User: What surface does this nanobody cover on its target, a bacterial cupin domain-containing protein?

Target sequence: MEDIIHASTIRIERIISKGHSSPDIGWYDQDENEWVMIVDGKATLEFEDGSKRELSTGDYINIPAHLKHKVLWTDPNQITIWLAIFYRY

Starting nanobody: EVQLVESGGGVVQPGGSLRLSCAASGSTFITIFMAWYRQAPGKQRELVALIYSDGVTYSADSVKGRFTISRVNAKDTVYLQMNSLRPEDTALYYCYMLALVDDDFLRYWGQGTLVTVSS

Backbone model:
């Protein structure tokens, strides 16, 4: 992961994955809102309530602070490029 | 309001070259990245190349060494130099921009410019 722009209210990360998924135990739970886009590739997010969101090239989702989520799956047959923006209102 | 205008598409023979351009016009904003995507009939849209606001670039493996993304004049205009074109490069090419405007993340797509590579 690599920060692109860092400011007091906004932090941007470039993320590259291939077949990566979150650990079986634990959830991401952060103080910042997270706007995340699939720049290229495919992935599935899972939320604490069991719901899932499938994302492909160009898709995005805004994840409010403290909404527990994980990366359930990323496509093992291609590199998935993410852009994540962490921000506070 | 911001608009993206692509140009430079056309019909070329295999081995030929084209240069696509995409100009952003309108309100002042902070560009996060600009990119070219393409979509051939019956296929999923795919990333071709991108350039971040800090100048870092990425090109898809399928075009690496043949296509180069660049930005000049720091005026939110990007180019895609396409060399050694192949029939499989035939697609509608879309310019994309992610920008920050008044604490909102705004996504802009161009209308697309057609590139046809045929013998």
């Amino acid at each position: 992961m690599e920060d692109i722009i860092h400011a007091s209210t906004i932090r941007i990360e470039r993320i590259i994955s291939k077949g990566h998924s979150s650990p079986d135990i634990g959830w991401y739970d952060q103080d910042e809102n997270e706007w995340v886009m699939i720049v290229d590739g495919k992935a599935t997010l899972e939320f604490e309530d069991g719901s899932k969101r499938e994302l492909s090239t160009g898709d995005y989702i805004n994840i409010p602070a403290h909404l527990k989520h994980k990366v359930l799956w990323t496509d093992p047959n291609q590199i998935t490029i993410w852009l994540a923006i962490f921000y506070r209102y | 309001e911001v608009q993206l205008v692509e140009s430079g598409g056309g019909v070329v023979q295999p081995g030929g070259s084209l240069r696509l351009s995409c100009a952003a016009s309108g309100s002042t904003f902070i560009t996060i990245f600009m990119a070219w995507y393409r979509q051939a009939p019956g296929k999923q849209r795919e990333l071709v190349a991108l350039i971040y606001s800090d100048g870092v670039t990425y090109s898809a493996d399928s075009v690496k060494g043949r296509f180069t993304i660049s930005r000049v004049n720091a005026k939110d205009t990007v180019y895609l130099q396409m060399n050694s074109l192949r029939p499989e490069d035939t697609a509608l090419y879309y310019c994309y921009m992610l920008a920050l405007v008044d604490d909102d993340f705004l996504r802009y797509w161009g209308q697309g410019t057609l590139v046809t590579v045929s013998s």

Advisor: It covers a largely hydrophobic face of strands, including target I10, I12, W35, M37, V39, L83 and I85, with the charged R14 alongside. All three CDRs and some framework residues take part. Numbering is sequential along each chain, not an antibody scheme. Every structure and binding outcome here is a computed prediction, with no experimental measurement behind it.

User: With the starting design as the reference, what does Y52W/R107Q do?

Advisor: This mutant comes out ahead in the prediction and becomes the reference. In CDR2, W52 keeps the tyrosine's contact with target R14 and trades I4 for L83. In CDR3, Q107 stays against target Y60 but leaves W35. Binder L98 also gains target L83, while binder L47 loses V39. The broader indole may suit this hydrophobic face, though either change could be responsible.

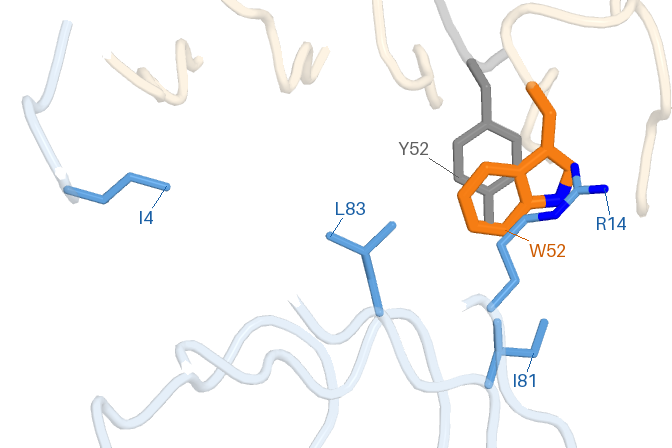
Y52W near target I4, R14, I81 and L83, with the old side chain gray, the new one orange and target residues blue. Throughout, dashed lines are the polar contacts of just the one model drawn; a bond that most other predictions lack is treated as absent in the text.

User: What about D54N/L106V?

Advisor: It is predicted to bind more weakly, so the reference stays. Binder D54 in CDR2 forms a salt bridge with target R14, whereas neutral N54 has no lasting contact. Neither residue at 106 in CDR3 holds on to the target, and binder L98 loses target L83. The missing charge is the likeliest cause.

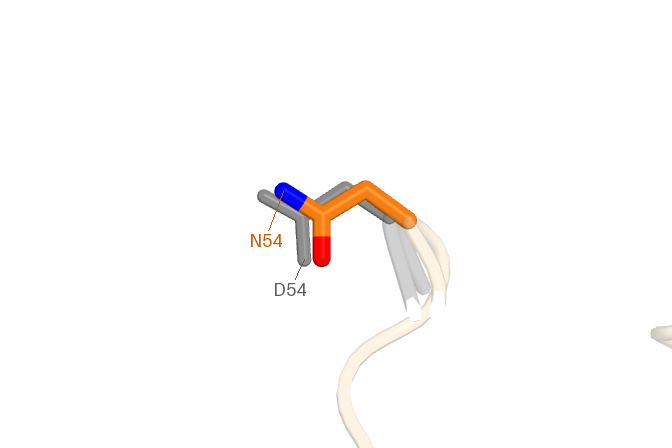
D54N, with the old binder overlaid on the new pose and no target residue near enough to draw.

User: And F33S/L98V?

Advisor: The modelled interface deteriorates sharply, and the mutant is dropped. In the reference, F33 in CDR1 lies against target M37, V39 and L83, and L98 in CDR3 against W35 and L83. Shrinking both plausibly hollows out the hydrophobic centre, but the mutant cannot be placed reliably, so its contacts are unknown.

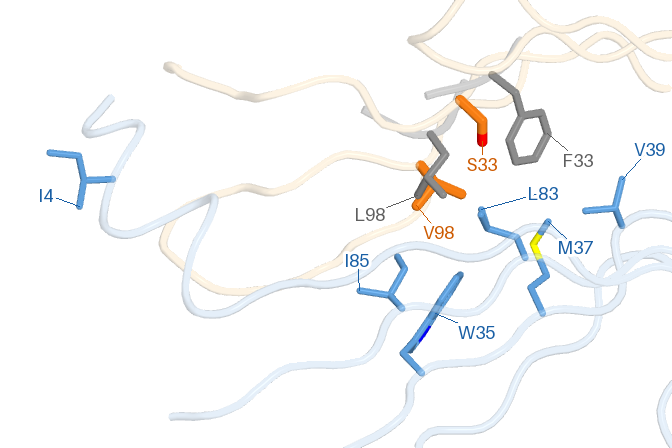
F33S/L98V with target W35, M37, V39 and L83.

User: How does L50W/F105I/Q107G/Y108S fare?

Advisor: It falls behind in the prediction and is not kept. Binder L50 in CDR2 only grazes target V39 and I81. In CDR3, F105 rests on target I10 and I85, Q107 meets Y60, and Y108 has no consistent contact. Losing the phenyl ring or crowding in a tryptophan could hurt, but the mutant's position is too uncertain to say.

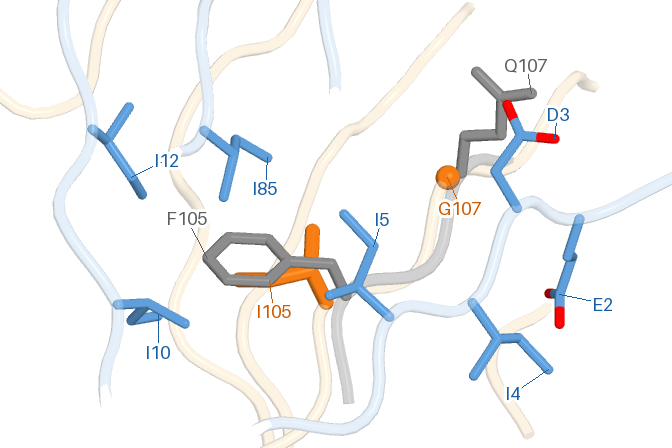
F105I/Q107G with target I4, I5, I10, I12 and I85.

User: What happens with S53G/D103H/D104E/L106H?

Advisor: The modelled interaction gets stronger, making this the new reference. CDR3 now engages the target's N-terminal segment. Where D103 merely brushed target A7, H103 forms a backbone-to-backbone hydrogen bond with it. E104 reaches target I5 and H6, and H106 reaches M1, both from previously unengaged positions. Position 53 in CDR2 stays out of contact, while binder W52 adds target I81 and Q107 regains W35. The extended interface probably helps, though no single change can take the credit.

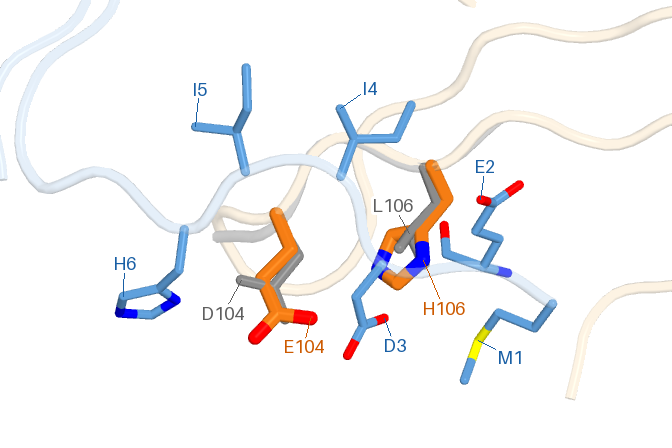
D104E/L106H along target M1 through H6.

User: What does Y96M/F105Y give?

Advisor: It comes out far behind in the prediction, with no dependable placement, and is discarded. In the reference's CDR3, Y96 packs against target M37. F105 hydrogen-bonds backbone to backbone with target I5 and nestles among I5, I10, I12 and I85. A hydroxyl could be costly among those isoleucines, but losing the ring at 96 might explain the result by itself.

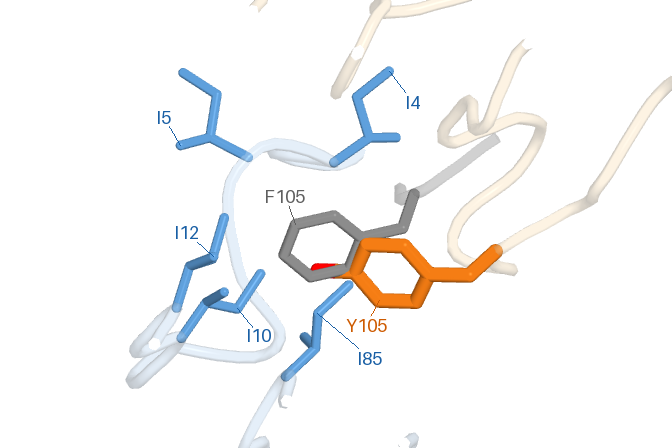
F105Y among target I5, I10, I12 and I85.

User: And Y58W?

Advisor: Predicted binding is much weaker, so Y58 stays. This CDR2 tyrosine touches target I79 and I81, whereas tryptophan keeps only I81. Binder W52 also loses target I81, and H106 loses M1. The larger ring seems to disturb packing beyond its own site.

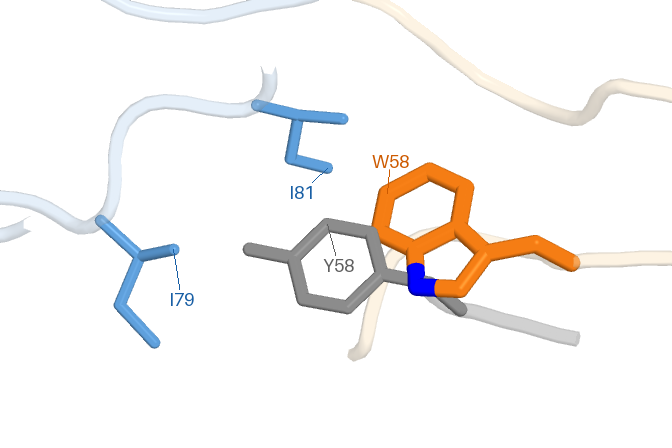
Y58W beside target I79 and I81.

User: What about Y96V?

Advisor: The modelled interface deteriorates greatly, and the reference stands. Binder Y96 lies against target M37, and a short, branched valine probably cannot fill the same space. No trustworthy pose emerges to check that, but this change alone is enough for a large predicted loss.

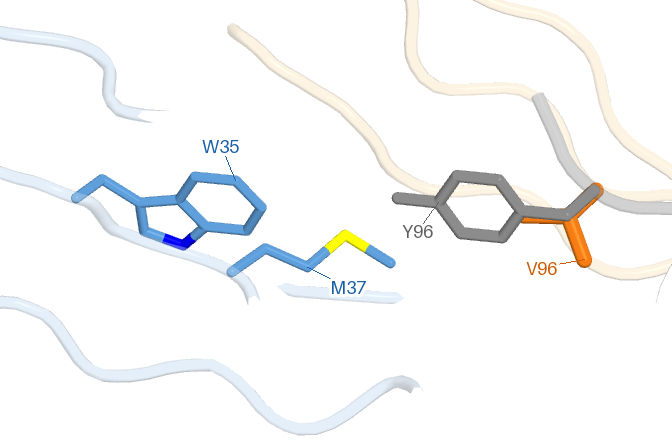
Y96V near target W35 and M37.

User: How does I32F/D54G do?

Advisor: This mutant is predicted to bind more weakly and is set aside. In CDR1, F32 contacts target I12 just as isoleucine does. G54 gives up the salt bridge to target R14, and binder H103 loses its backbone bond to target A7. Suspicion again falls on the lost charge, although phenylalanine may contribute.

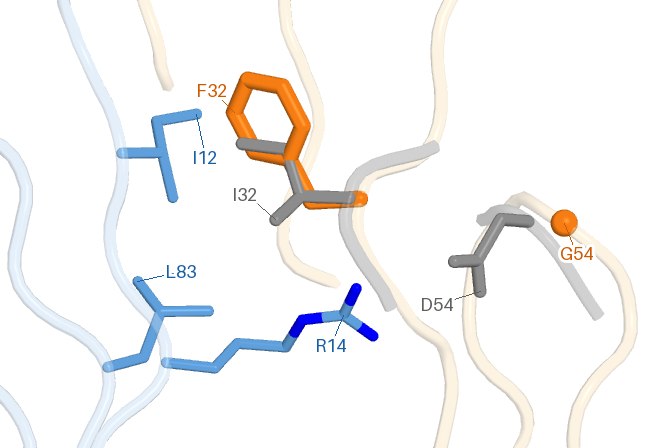
I32F/D54G with target I12, R14 and L83.

User: And D54S/Y58F?

Advisor: The modelled interaction gets weaker, so neither change is kept. S54 cannot pair by charge with target R14, and F58 retains I81 but loses I79. Binder W52 also loses target I81, and Q107 loses W35. Each mutant so far without D54 falls behind, which suggests its salt bridge matters, though each carries another change too.

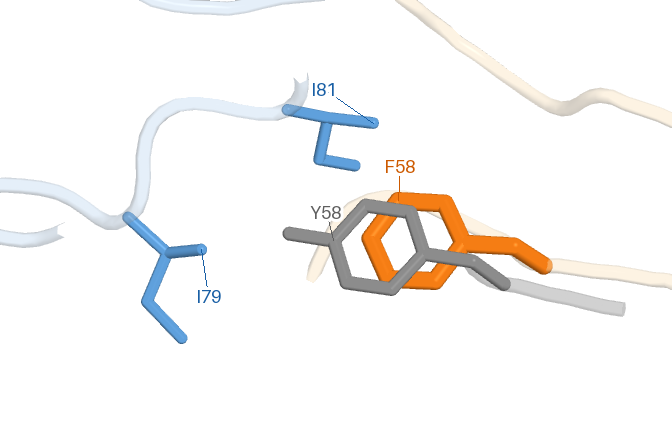
Y58F next to target I79 and I81.

User: What comes of I30S/E104D?

Advisor: The modelled interface improves, and this mutant takes over as the reference. Neither residue at 30 in CDR1 has a persistent contact. D104, the starting residue restored, leaves target I5 but hydrogen-bonds to H6 and the backbone of A7. Binder H103 trades its backbone bond with target A7 for packing and a hydrogen bond at S8, while Q107 loses W35. The shorter acid may position its carboxylate better, though an effect of I30S cannot be excluded.

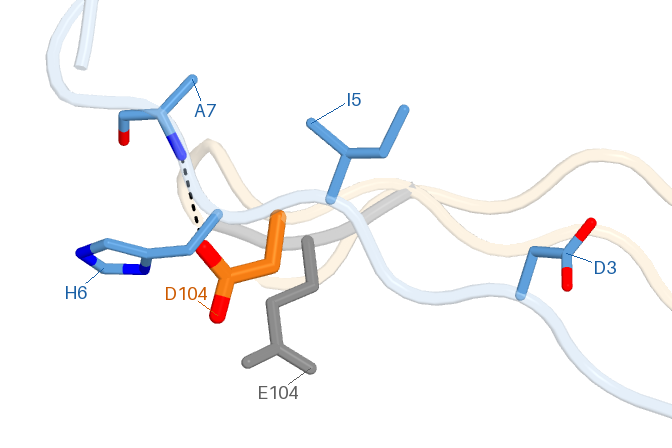
E104D with target D3, I5, H6 and A7.

User: What does Y96W do?

Advisor: It lands far behind in the prediction, so Y96 remains. Tryptophan still touches target M37, but the nanobody shifts. Binder L47 gains target V39, while I32 loses L83, F33 loses V39, and framework R45 loses its hydrogen bond to the backbone of T57. With valine also faring poorly, the site appears to suit tyrosine's particular size and shape.

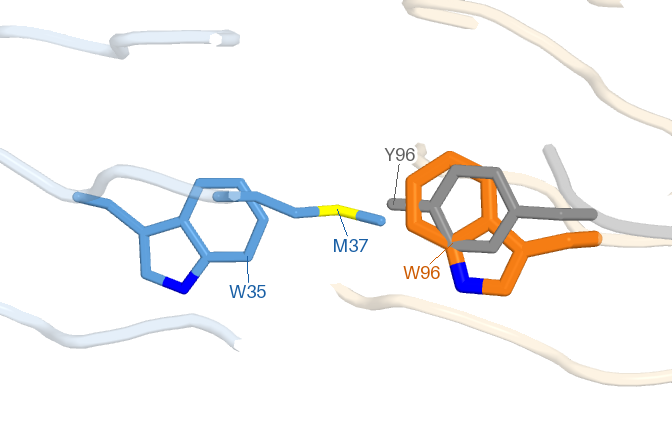
Y96W beside target W35 and M37.

User: How about H103D/H106D?

Advisor: Predicted binding is about the same, and the reference is retained. Binder H103 packs against target A7, S8 and I10 and bonds to the S8 backbone, whereas D103 has just a backbone bond with A7. H106 hydrogen-bonds to target E2 and touches I4, whereas D106 lies along E2, D3 and I4 and bonds to the backbone of D3 and I4. Binder D104 adds target I5. Gains and losses may cancel.

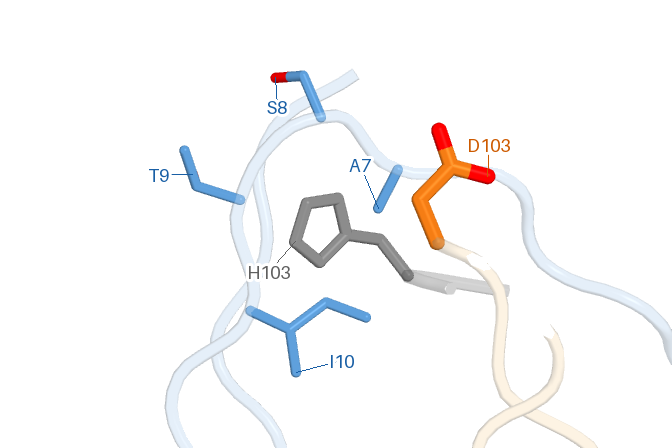
H103D near target A7, S8, T9 and I10.

User: And H106L?

Advisor: The prediction is essentially level, so H106 stays. Leucine loses the hydrogen bond to target E2 but keeps I4 and adds M1. In this setting, nonpolar packing apparently substitutes for the polar contact.

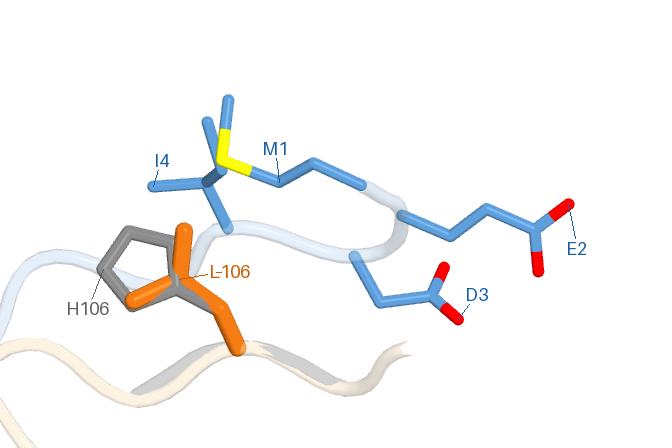
H106L beside target M1, E2, D3 and I4.

User: What happens with A99P?

Advisor: It is predicted to bind more tightly and becomes the reference. Neither alanine nor proline at this CDR3 position makes a steady contact. Elsewhere, binder I32 gains target I85, H103 regains its backbone bond with A7, and D104 gains I4. Binder L98 loses target L83, and D104 loses its bond to A7. Proline restricts the backbone and may hold the loop in a favorable shape, though the contacts alone do not establish that.

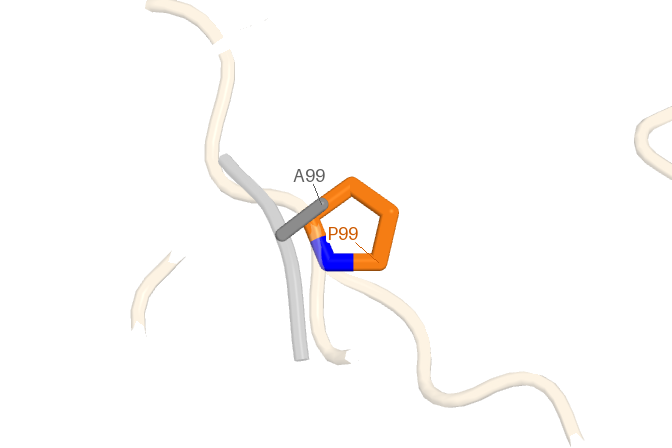
A99P, with no target residue close enough to be shown.

User: What about W52Y/H106L?

Advisor: The modelled interaction gets much weaker, and the mutant is not adopted. Y52 touches target R14 as tryptophan does. H106 now lies along target E2, D3 and I4 and bonds to the backbone of E2 and D3, all of which leucine loses. Binder F105 also loses target I10. The earlier neutral result for H106L points toward W52Y, but it predates P99, so histidine may matter more here.

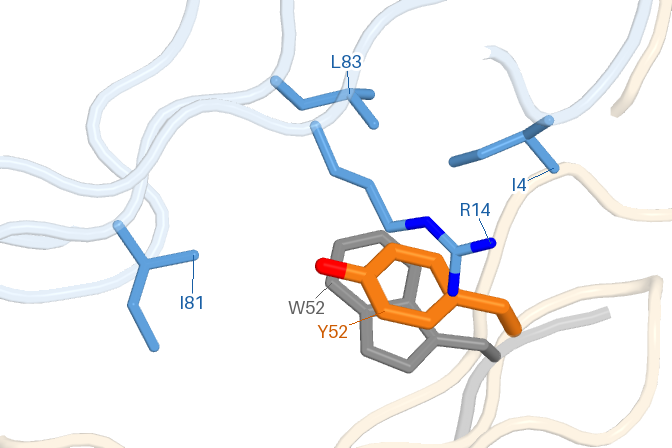
W52Y near target I4, R14, I81 and L83.

User: Which design is best overall, and what does this target want from a binder?

Advisor: The best is the A99P mutant, which differs from the start by I30S/Y52W/S53G/A99P/D103H/L106H/R107Q. It comes out far ahead of the start in the prediction, with a confidently modelled interface.

Final nanobody: EVQLVESGGGVVQPGGSLRLSCAASGSTFSTIFMAWYRQAPGKQRELVALIWGDGVTYSADSVKGRFTISRVNAKDTVYLQMNSLRPEDTALYYCYMLPLVDHDFHQYWGQGTLVTVSS

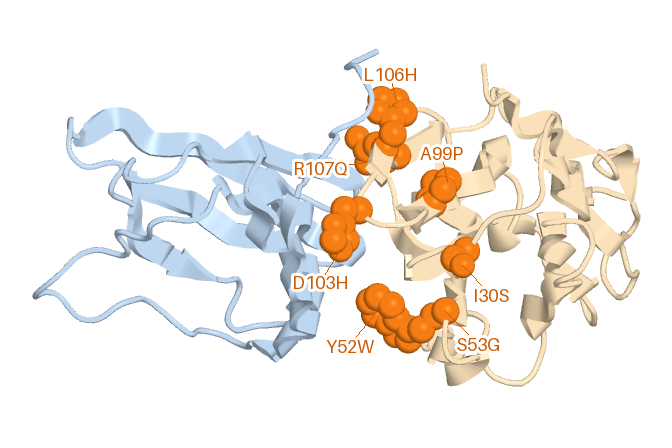
The whole final complex, with the target pale blue, the binder pale orange and side chains that differ from the start as orange spheres.

The predictions favor well-fitted hydrophobic side chains across the strands: binder I32 on target I12, L83 and I85, F33 on M37, V39 and L83, L98 on W35, and F105 on I5, I10, W35, I85 and Y87. Single changes most clearly support tyrosine at 96 against target M37 and at 58 against I81. At target R14, paired changes suggest keeping an acid at binder 54 and tryptophan at 52.

They also favor a CDR3 that follows the target's N-terminal segment, with proline at 99 and hydrogen bonds from H103, D104, F105 and H106, although 103 and 106 show some tolerance. Binder Q107 covers target W35 and Y60, and framework Y37 and R45 bond to the backbone of target V39 and T57.

The predictions argue against tryptophan at 58 or 96 and valine at 96. Less directly, they argue against removing the charge at 54 or shrinking the central hydrophobic side chains.